# An antibody Fv against a Streptomycetaceae carrier domain-containing protein

The target was a carrier domain-containing protein from Streptomycetaceae, or possibly one domain of it: MLTDRDVRELVAGVLELDVADVGIDKSFYGDLEMDSLHKAEFVVALERATGAEFDPADAARMDSVGDVMRLLHDRHQVP

The starting Fv, with its heavy chain (HC) and light chain (LC) each numbered sequentially, was: VH: QITLKESGPTLVKPTQTLTLTCTFSGFSLDTFGSKVSWIRQPPGKALEWLASIDWLDSKTYNPSLKSRLTVTKDTSKNQVVLTMTNMDPVDTATYYCARTTFGLFDYWGQGTLVTVSS VL: DIQMTQSPSSLSTSVGDRVTITCRASQDISDFLAWYQQKPGKAPKLLIYDADSLQSGVASRFSGSGSGTDFTFTISSLQPEDVATYFCQQAARKPYTFGQGTKLEIK

Folding the sequences together gives this model.
């Protein structure tokens, strides 16, 4: 399973930010200025990294590294 | 085993364009989080990061040199190519490619000395 | 750009001695700090990452500590094969920047 640092690096790469700016609880939309194109790129990258598929409801829940970690953890625990 | 190797010209004249190829094995740029960087070291001086390219084809450049640098990749060949325009004698350095993990350079090529001289 | 300042610039000491090298960042880099060893004519080798984590296959006599702006690299007991230049590198913000290096020699 991906770590929070893995997800931070992935977000930083998509948004062209430094990892130091991608705090766990920073809002992708509000704090990091992620737009819909960035979000789509991030979700695709996350799907490739995890082998999972994320539907629009899942994507809507992803507004921070923390949110992504909670969603990944929930899916890891569901048979 | 992870290896990288730089290839290209060792002597370049001022104003010419340098093209270097990094050929690597033991990892692929289509794998999550993979990244390759170019770093140079002028004789007797500090290392300087030049550019990186990752598995998503995201490219980052040292701002001081960005107008002169282009980095590209060919994932099927396990190659990364650096192009640096308008070479000057101050650009004389050993040029390295390195596998990059979280901004850290964990495996390096042997380096290639590029001399810029008339 | 984040400037990395190492001290000392060179050091001459004896086999078996404890070696300490410091690195200061011009701004807070948390623990995003690496230490490298470079022998003459060779590529750098990563020794320490995240300020205090030992890279796989690296001898345990090498260690690192610190966070924020002040970092320390230590060789607990100098060996002949440790003659090299050592340098730090920050990975917190692009451009990634390196210290100027510390040349370590044996008396």
């Amino acid at each position: 399973m991906l770590t929070d640092r893995d997800v931070r690096e992935l977000v930083a790469g998509v948004l062209e930010l430094d990892v130091a700016d991608v705090g766990i609880d920073k809002s992708f939309y509000g704090d990091l200025e992620m737009d819909s194109l960035h979000k789509a790129e991030f979700v695709v990258a996350l799907e490739r990294a995890t082998g999972a598929e994320f539907d629009p409801a899942d994507a809507a829940r992803m507004d921070s590294v923390g949110d992504v970690m909670r969603l990944l953890h929930d899916r890891h625990q569901v048979p | 085993q992870i290896t990288l190797k730089e290839s290209g010209p060792t002597l370049v004249k001022p104003t010419q364009t340098l093209t270097l190829t990094c050929t690597f094995s033991g990892f692929s740029l289509d794998t999550f989080g993979s990244k390759v960087s170019w770093i140079r070291q002028p004789p007797g001086k500090a290392l300087e990061w030049l550019a990186s390219i990752d598995w998503l084809d995201s490219k980052t450049y040292n701002p001081s040199l960005k107008s002169r640098l282009t980095v590209t990749k060919d994932t099927s060949k396990n190659q990364v190519v650096l192009t640096m325009t308008n070479m000057d004698p101050v650009d004389t350095a050993t040029y390295y490619c390195a596998r990059t993990t979280f901004g850290l350079f964990d495996y390096w090529g042997q380096g290639t000395l590029v001399t810029v001289s008339s | 750009d984040i400037q990395m300042t190492q001290s000392p610039s060179s050091l001459s000491t004896s086999v078996g001695d404890r070696v300490t090298i410091t690195c200061r960042a011009s701004q807070d880099i948390s623990d995003f700090l690496a230490w490298y060893q470079q022998k003459p004519g060779k590529a750098p080798k990563l020794l320490i990452y995240d300020a205090d984590s030992l890279q796989s296959g690296v001898a345990s006599r090498f260690s690192g500590s610190g966070s924020g702006t002040d970092f320390t690299f230590t060789i607990s007991s100098l060996q002949p094969e440790d003659v090299a230049t050592y340098f730090c590198q920050q990975a917190a913000r692009k451009p990634y920047t390196f210290g100027q290096g510390t040349k370590l020699e044996i008396k």

All structures and binding effects here were computed, and would need experiments to confirm them.

## CDR-L3 and CDR-H2

Step 1 changed R to N at LC position 93, and predicted affinity for the target was greatly reduced. In CDR-L3, LC R93 had rested against target D18 and A20 and formed salt bridges with D18 and D21. The asparagine could not be placed reliably, so its contacts were unknown, but losing a positive charge beside this acidic loop was a plausible cause. The starting design remained the parent sequence, the best so far and the basis for the next step.

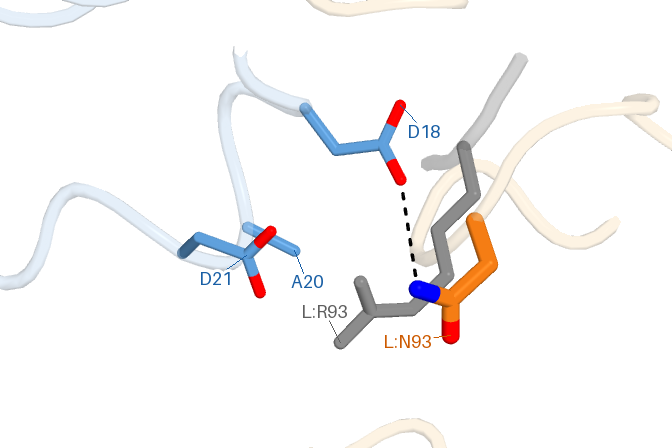
R to N at LC position 93 near target D18, A20 and D21, with the old side chain gray, the new one orange and target residues blue. Here and below, any dashes link polar atoms that lie close in one sampled model; the discussion ignores those that don't recur across predictions.

In step 2, what S to H at HC position 58 did was raise predicted affinity. In CDR-H2, the small serine had only grazed target G13. Histidine lay against G13 and V14 and hydrogen-bonded to the G13 backbone and to E41, suggesting that a larger polar side chain filled unused space. This variant became the parent sequence.

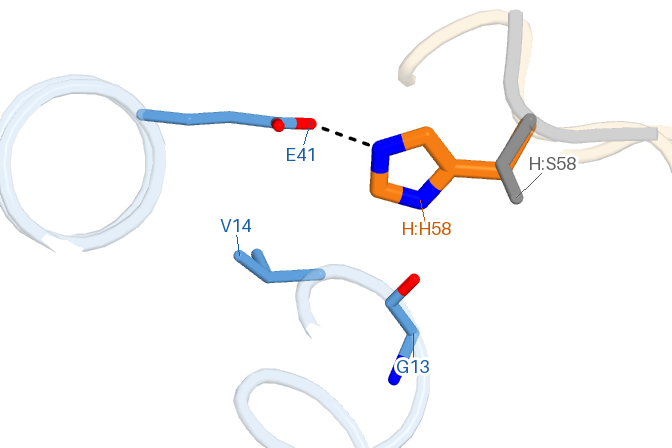
S to H at HC position 58, with target G13, V14 and E41.

## The light chain against target R5 and D18 to D21

The change in step 3 was A to W at LC position 92, and the modelled hold on the target was about the same. Alanine had skimmed target D18, V19 and A20, whereas tryptophan packed against V19 and A20 and made a backbone-to-backbone hydrogen bond with A20. Elsewhere, gains such as a salt bridge from LC D31 to target R5 were perhaps offset by lost HC packing on target L2, G13 and R48. The substitution was not kept.

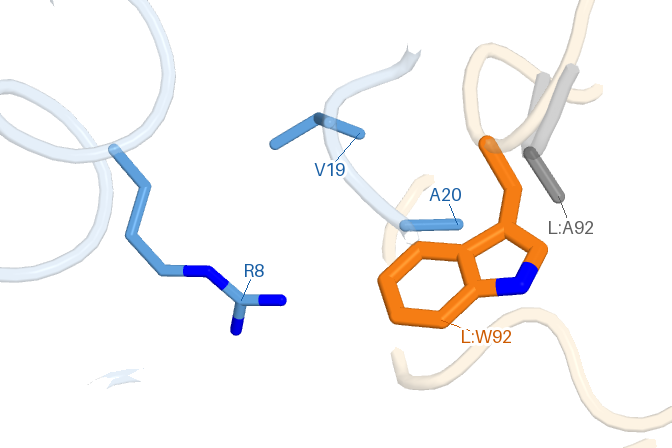
A to W at LC position 92, with target R8, V19 and A20.

Step 4 paired F to Y at LC position 32 with A to V at LC position 92, which was predicted to render the binder far less potent than the parent sequence. In CDR-L1, LC F32 had covered target R5, V19 and A20. Tyrosine kept V19 but traded the rest for a hydrogen bond to R8, while the valine leaned on A20. Lost aromatic packing may have mattered, though neither substitution was tested alone.

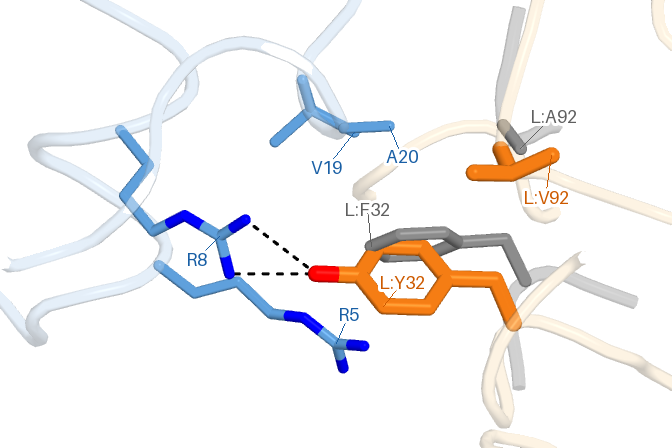
F to Y at LC position 32 and A to V at LC position 92, with target R5, R8, V19 and A20.

In step 5, D to G at LC position 50 together with R to Y at LC position 93 made the binder inferior to the parent sequence in computed binding. Glycine gave up the CDR-L2 salt bridge to target R5, and tyrosine still touched target D18 and A20 but could not pair with the acidic charges. HC F102 also lost a backbone hydrogen bond to R5. A new salt bridge from LC D31 to R5 apparently did not compensate.

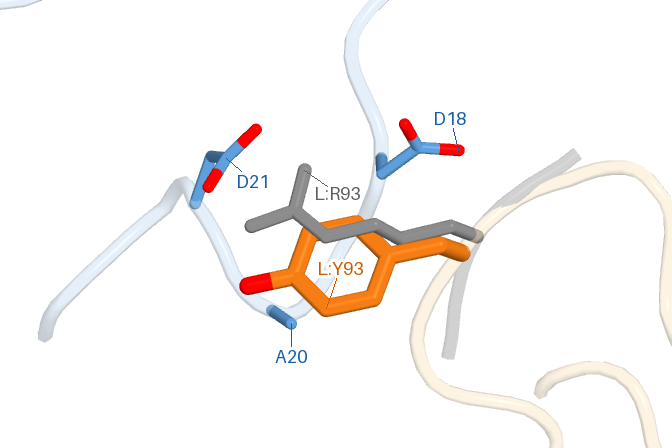
R to Y at LC position 93, with target D18, A20 and D21.

Step 6, K to W at LC position 94, greatly weakened predicted binding. The backbone hydrogen bond to target D18 survived, as main-chain contacts often do when a side chain changes. The lysine's salt bridge to D18 disappeared, suggesting that charge was the valuable feature here.

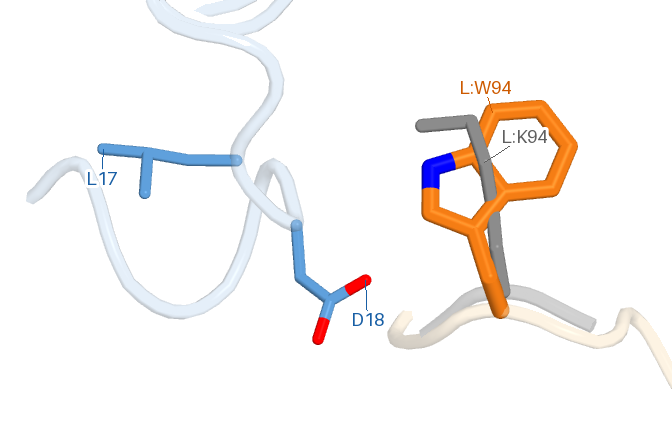
K to W at LC position 94, with target L17 and D18.

## The heavy-chain loops and the target's acidic patches

After step 7, F to K at HC position 32, predicted affinity was reduced. This CDR-H1 phenylalanine had sat against target L2, D6 and A49. Lysine retained L2 and A49 but lost D6, forming no salt bridge despite their opposite charges. Although HC W55 gained contact with target A49, this partly nonpolar patch seemed to suit a flat ring better than a flexible, charged chain.

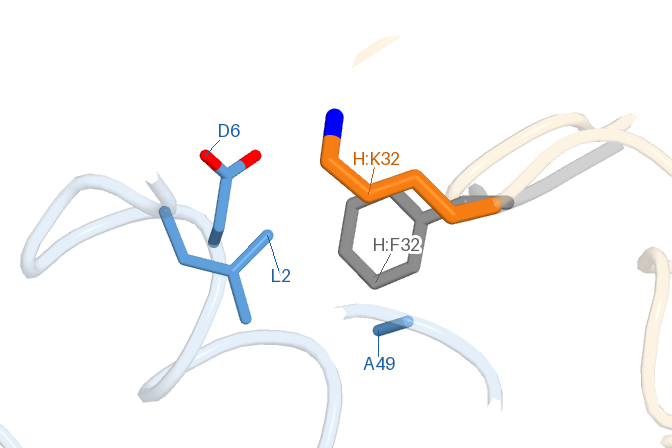
F to K at HC position 32, with target L2, D6 and A49.

The effect of step 8, F to H at HC position 102, was to raise computed affinity. In CDR-H3, histidine preserved the phenylalanine's packing against target R5 and E9 and its backbone hydrogen bond to R5, and added a hydrogen bond to D6. A ring with polar atoms plausibly suited this charged face of the helix. HC H102 joined HC H58 in the parent sequence.

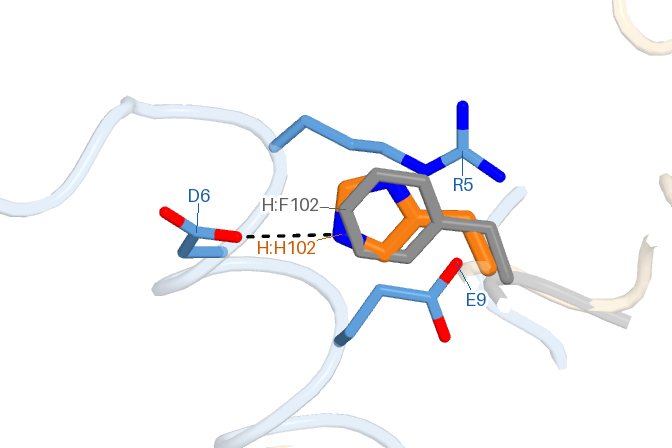
F to H at HC position 102, with target R5, D6 and E9.

Step 9 changed H to Y at HC position 102, and the modelled hold on the target became looser. Tyrosine made the same kinds of contact with target R5, D6 and E9 as histidine, including the hydrogen bond to D6, so the contacts did not explain the difference. Histidine stayed.

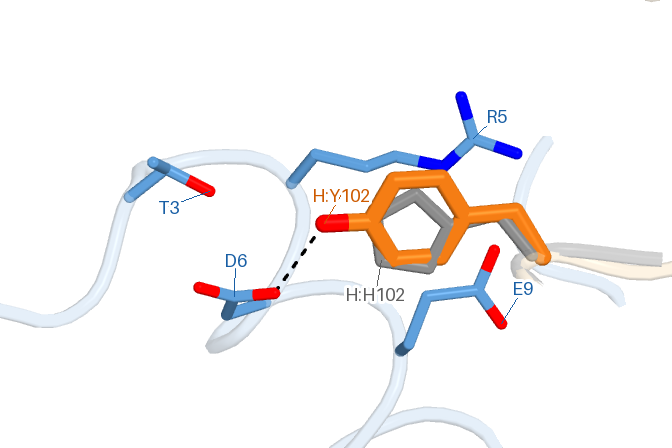
H to Y at HC position 102, with target T3, R5, D6 and E9.

In step 10, R to H at LC position 93 was predicted to leave the binder less potent than the parent sequence. Histidine touched and hydrogen-bonded to target D18, but lacked the arginine's contact with A20 and its salt bridges to D18 and D21. Being shorter and mostly neutral, it was probably only a partial replacement, even with new packing of HC F32 against target L10.

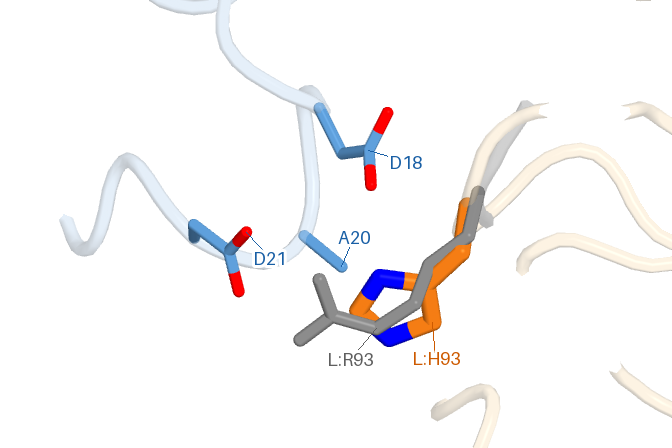
R to H at LC position 93, with target D18, A20 and D21.

Step 11 combined H to Y at HC position 58 with H to Q at HC position 102, making the binder far inferior to the parent sequence in predicted binding. HC Y58 still lay against target G13 and V14, but hydrogen-bonded to E41 instead of the G13 backbone. HC Q102 kept the contacts with target R5 and E9 and lost the hydrogen bond to D6. Either substitution, or both, could have been responsible.

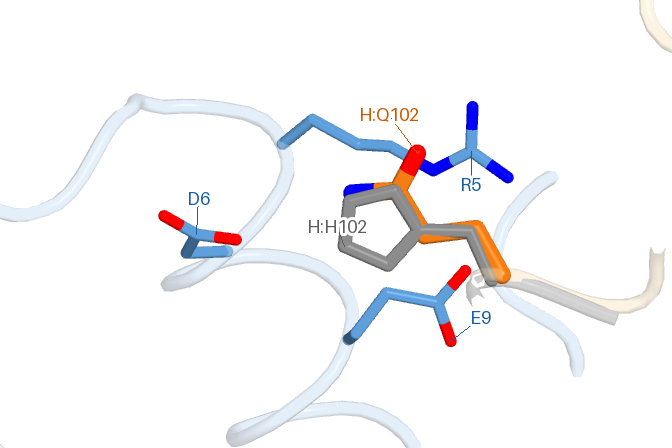
H to Q at HC position 102, with target R5, D6 and E9.

## CDR-H3 and CDR-L3 around target R5 and D18

In step 12, H to Y at HC position 102 together with A to D at LC position 91 strengthened predicted binding. LC A91 had hardly reached target V19, whereas aspartate formed a salt bridge with target R5. HC Y102 packed along R5, D6 and E9 and kept the hydrogen bond to D6, though not the backbone bond to R5. Because the same tyrosine alone had been unfavorable in step 9, the gain pointed to the aspartate. Both substitutions entered the parent sequence.

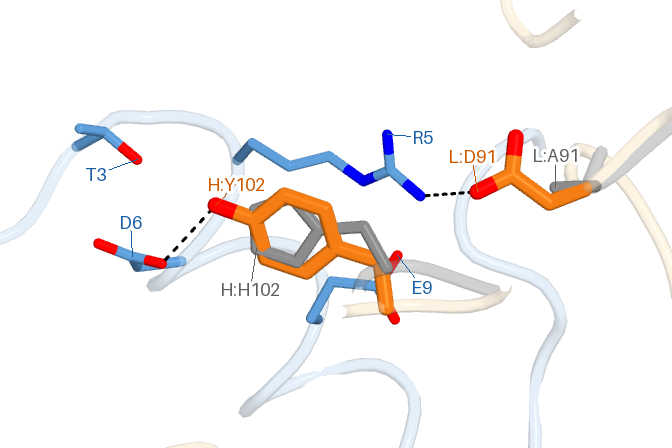
H to Y at HC position 102 and A to D at LC position 91, with target T3, R5, D6 and E9.

After step 13, R to D at LC position 93, computed affinity fell sharply. Reversing the charge removed the salt bridges to target D18 and D21 and the packing against A20. It also placed a negative side chain close to D18, probably adding repulsion to the lost attraction.

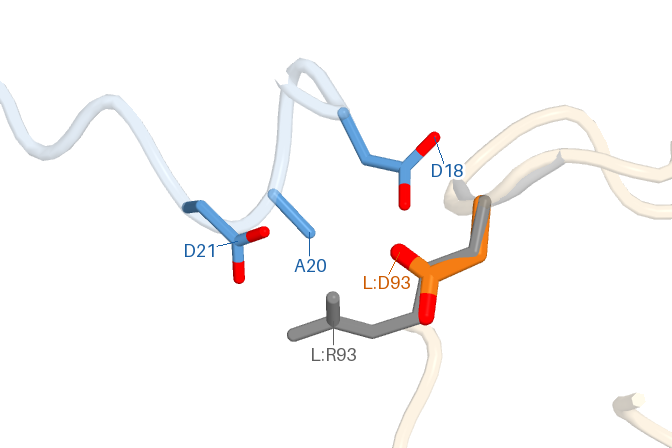
R to D at LC position 93, with target D18, A20 and D21.

What step 14, D to Q at LC position 91, did was greatly lower predicted affinity. Neutral glutamine merely brushed target R5 and V19, and the salt bridge to R5 was gone. This single substitution supported the reading of step 12, that a negative charge here mattered.

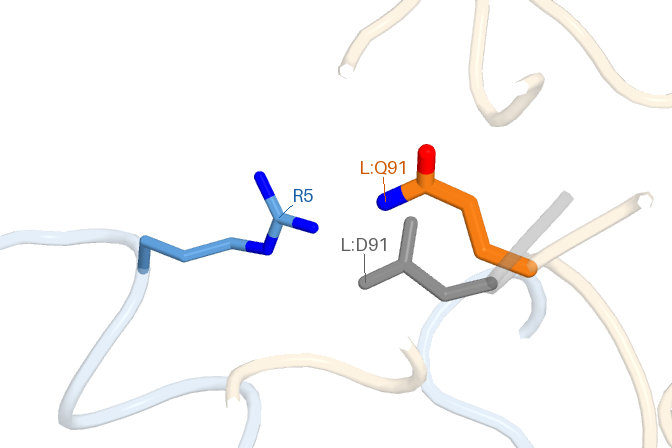
D to Q at LC position 91, with target R5.

The change in step 15 was Y to V at HC position 102, and the modelled hold became much looser. Valine still met target R5 and E9 and recovered the backbone hydrogen bond to R5, but lost the packing and hydrogen bond with D6. A short, nonpolar side chain seemed unable to serve that part of the helix.

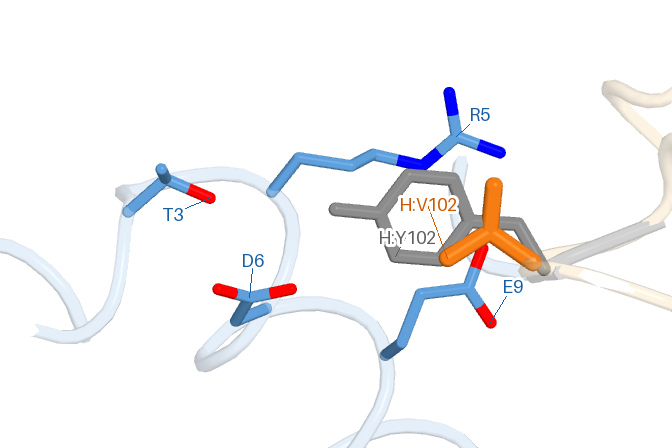
Y to V at HC position 102, with target T3, R5, D6 and E9.

## CDR-L3 and CDR-L1 near target V19 and A20

Step 16, A to K at LC position 92, was predicted to render the binder far less potent than the parent sequence. Lysine pressed against target A20, which alanine had only skimmed. Meanwhile, LC R93 lost its contact with A20, LC D50 its salt bridge to target R5, and HC W55 its contact with target A49. The long, positive side chain may have unsettled the surrounding interface.

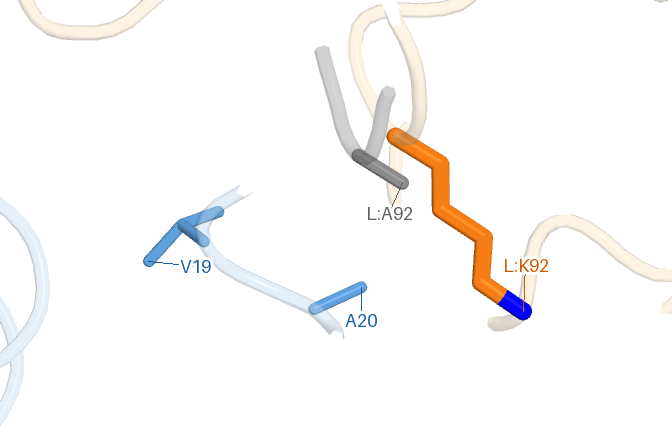
A to K at LC position 92, with target V19 and A20.

In step 17, R to N at LC position 93 made the binder inferior to the current parent sequence in computed binding. Unlike in step 1, the asparagine could be placed, touching and hydrogen-bonding to target D18. As with histidine, a neutral hydrogen bond apparently could not replace the arginine's salt bridges and its reach to A20 and D21.

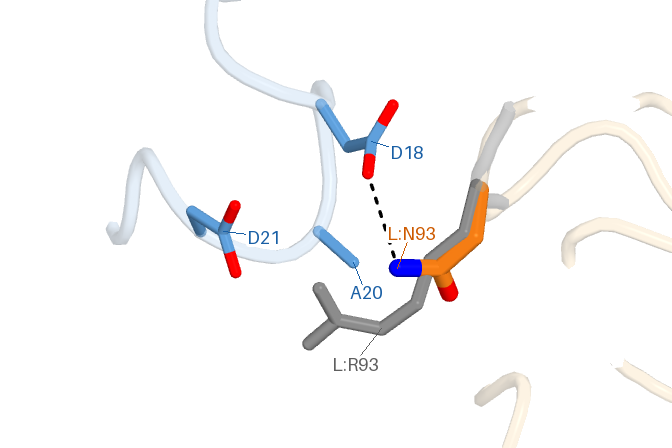
R to N at LC position 93, with target D18, A20 and D21.

Step 18, F to D at LC position 32, weakened predicted binding. Aspartate formed a salt bridge with target R5, but LC D50 lost its own, and the phenylalanine's packing against R5, V19 and A20 vanished. The substitution appeared simply to exchange partners for R5 while sacrificing nonpolar contact.

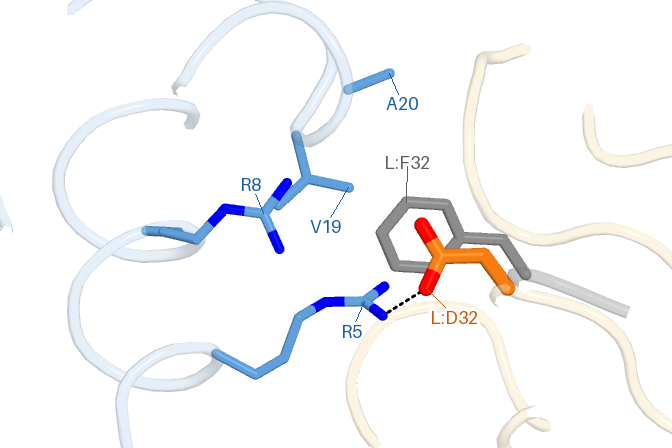
F to D at LC position 32, with target R5, R8, V19 and A20.

## The whole interface

The best design was the one from step 12, predicted to bind far better than the start. It carried S to H at HC position 58, F to Y at HC position 102 and A to D at LC position 91.

Its sequence was: VH: QITLKESGPTLVKPTQTLTLTCTFSGFSLDTFGSKVSWIRQPPGKALEWLASIDWLDHKTYNPSLKSRLTVTKDTSKNQVVLTMTNMDPVDTATYYCARTTYGLFDYWGQGTLVTVSS VL: DIQMTQSPSSLSTSVGDRVTITCRASQDISDFLAWYQQKPGKAPKLLIYDADSLQSGVASRFSGSGSGTDFTFTISSLQPEDVATYFCQQDARKPYTFGQGTKLEIK

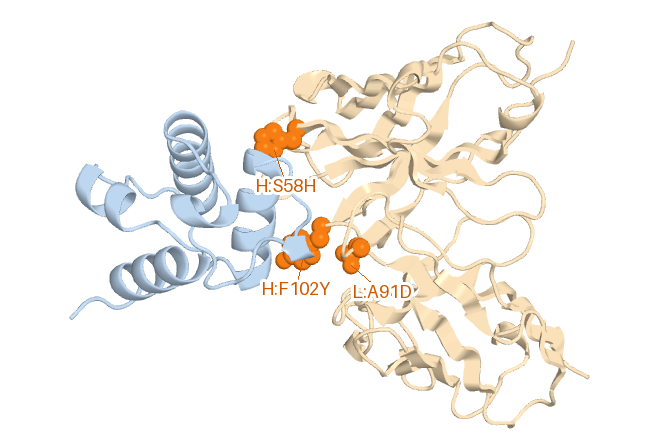
The final complex, with the target pale blue, the binder pale orange and the side chains that differ from the start as orange spheres.

The predictions favored matching the target's charges in specific places. Target D18 and D21 called for positive side chains, supplied by LC R93 and, for D18, LC K94. Target R5 called for a negative one at LC D91, alongside LC D50, whose contribution was never isolated.

Around these charges, the models favored rings: LC F32 over target R5, V19 and A20, HC F32 over target L2, D6 and A49, and the polar HC H58 beside target G13, V14 and E41. HC position 102 did best with a ring able to hydrogen-bond to target D6. Histidine beat tyrosine in the direct comparison but was never tried with LC D91. HC W55 and L56 covered target A45, R48 and A49 and were never varied.

The predictions argued against neutralizing or reversing the paired charges, replacing either F32 with a charged residue, or losing the ring at HC position 102. At LC position 92 they gave no reason to go beyond alanine, since tryptophan brought no clear gain and lysine was strongly disfavored.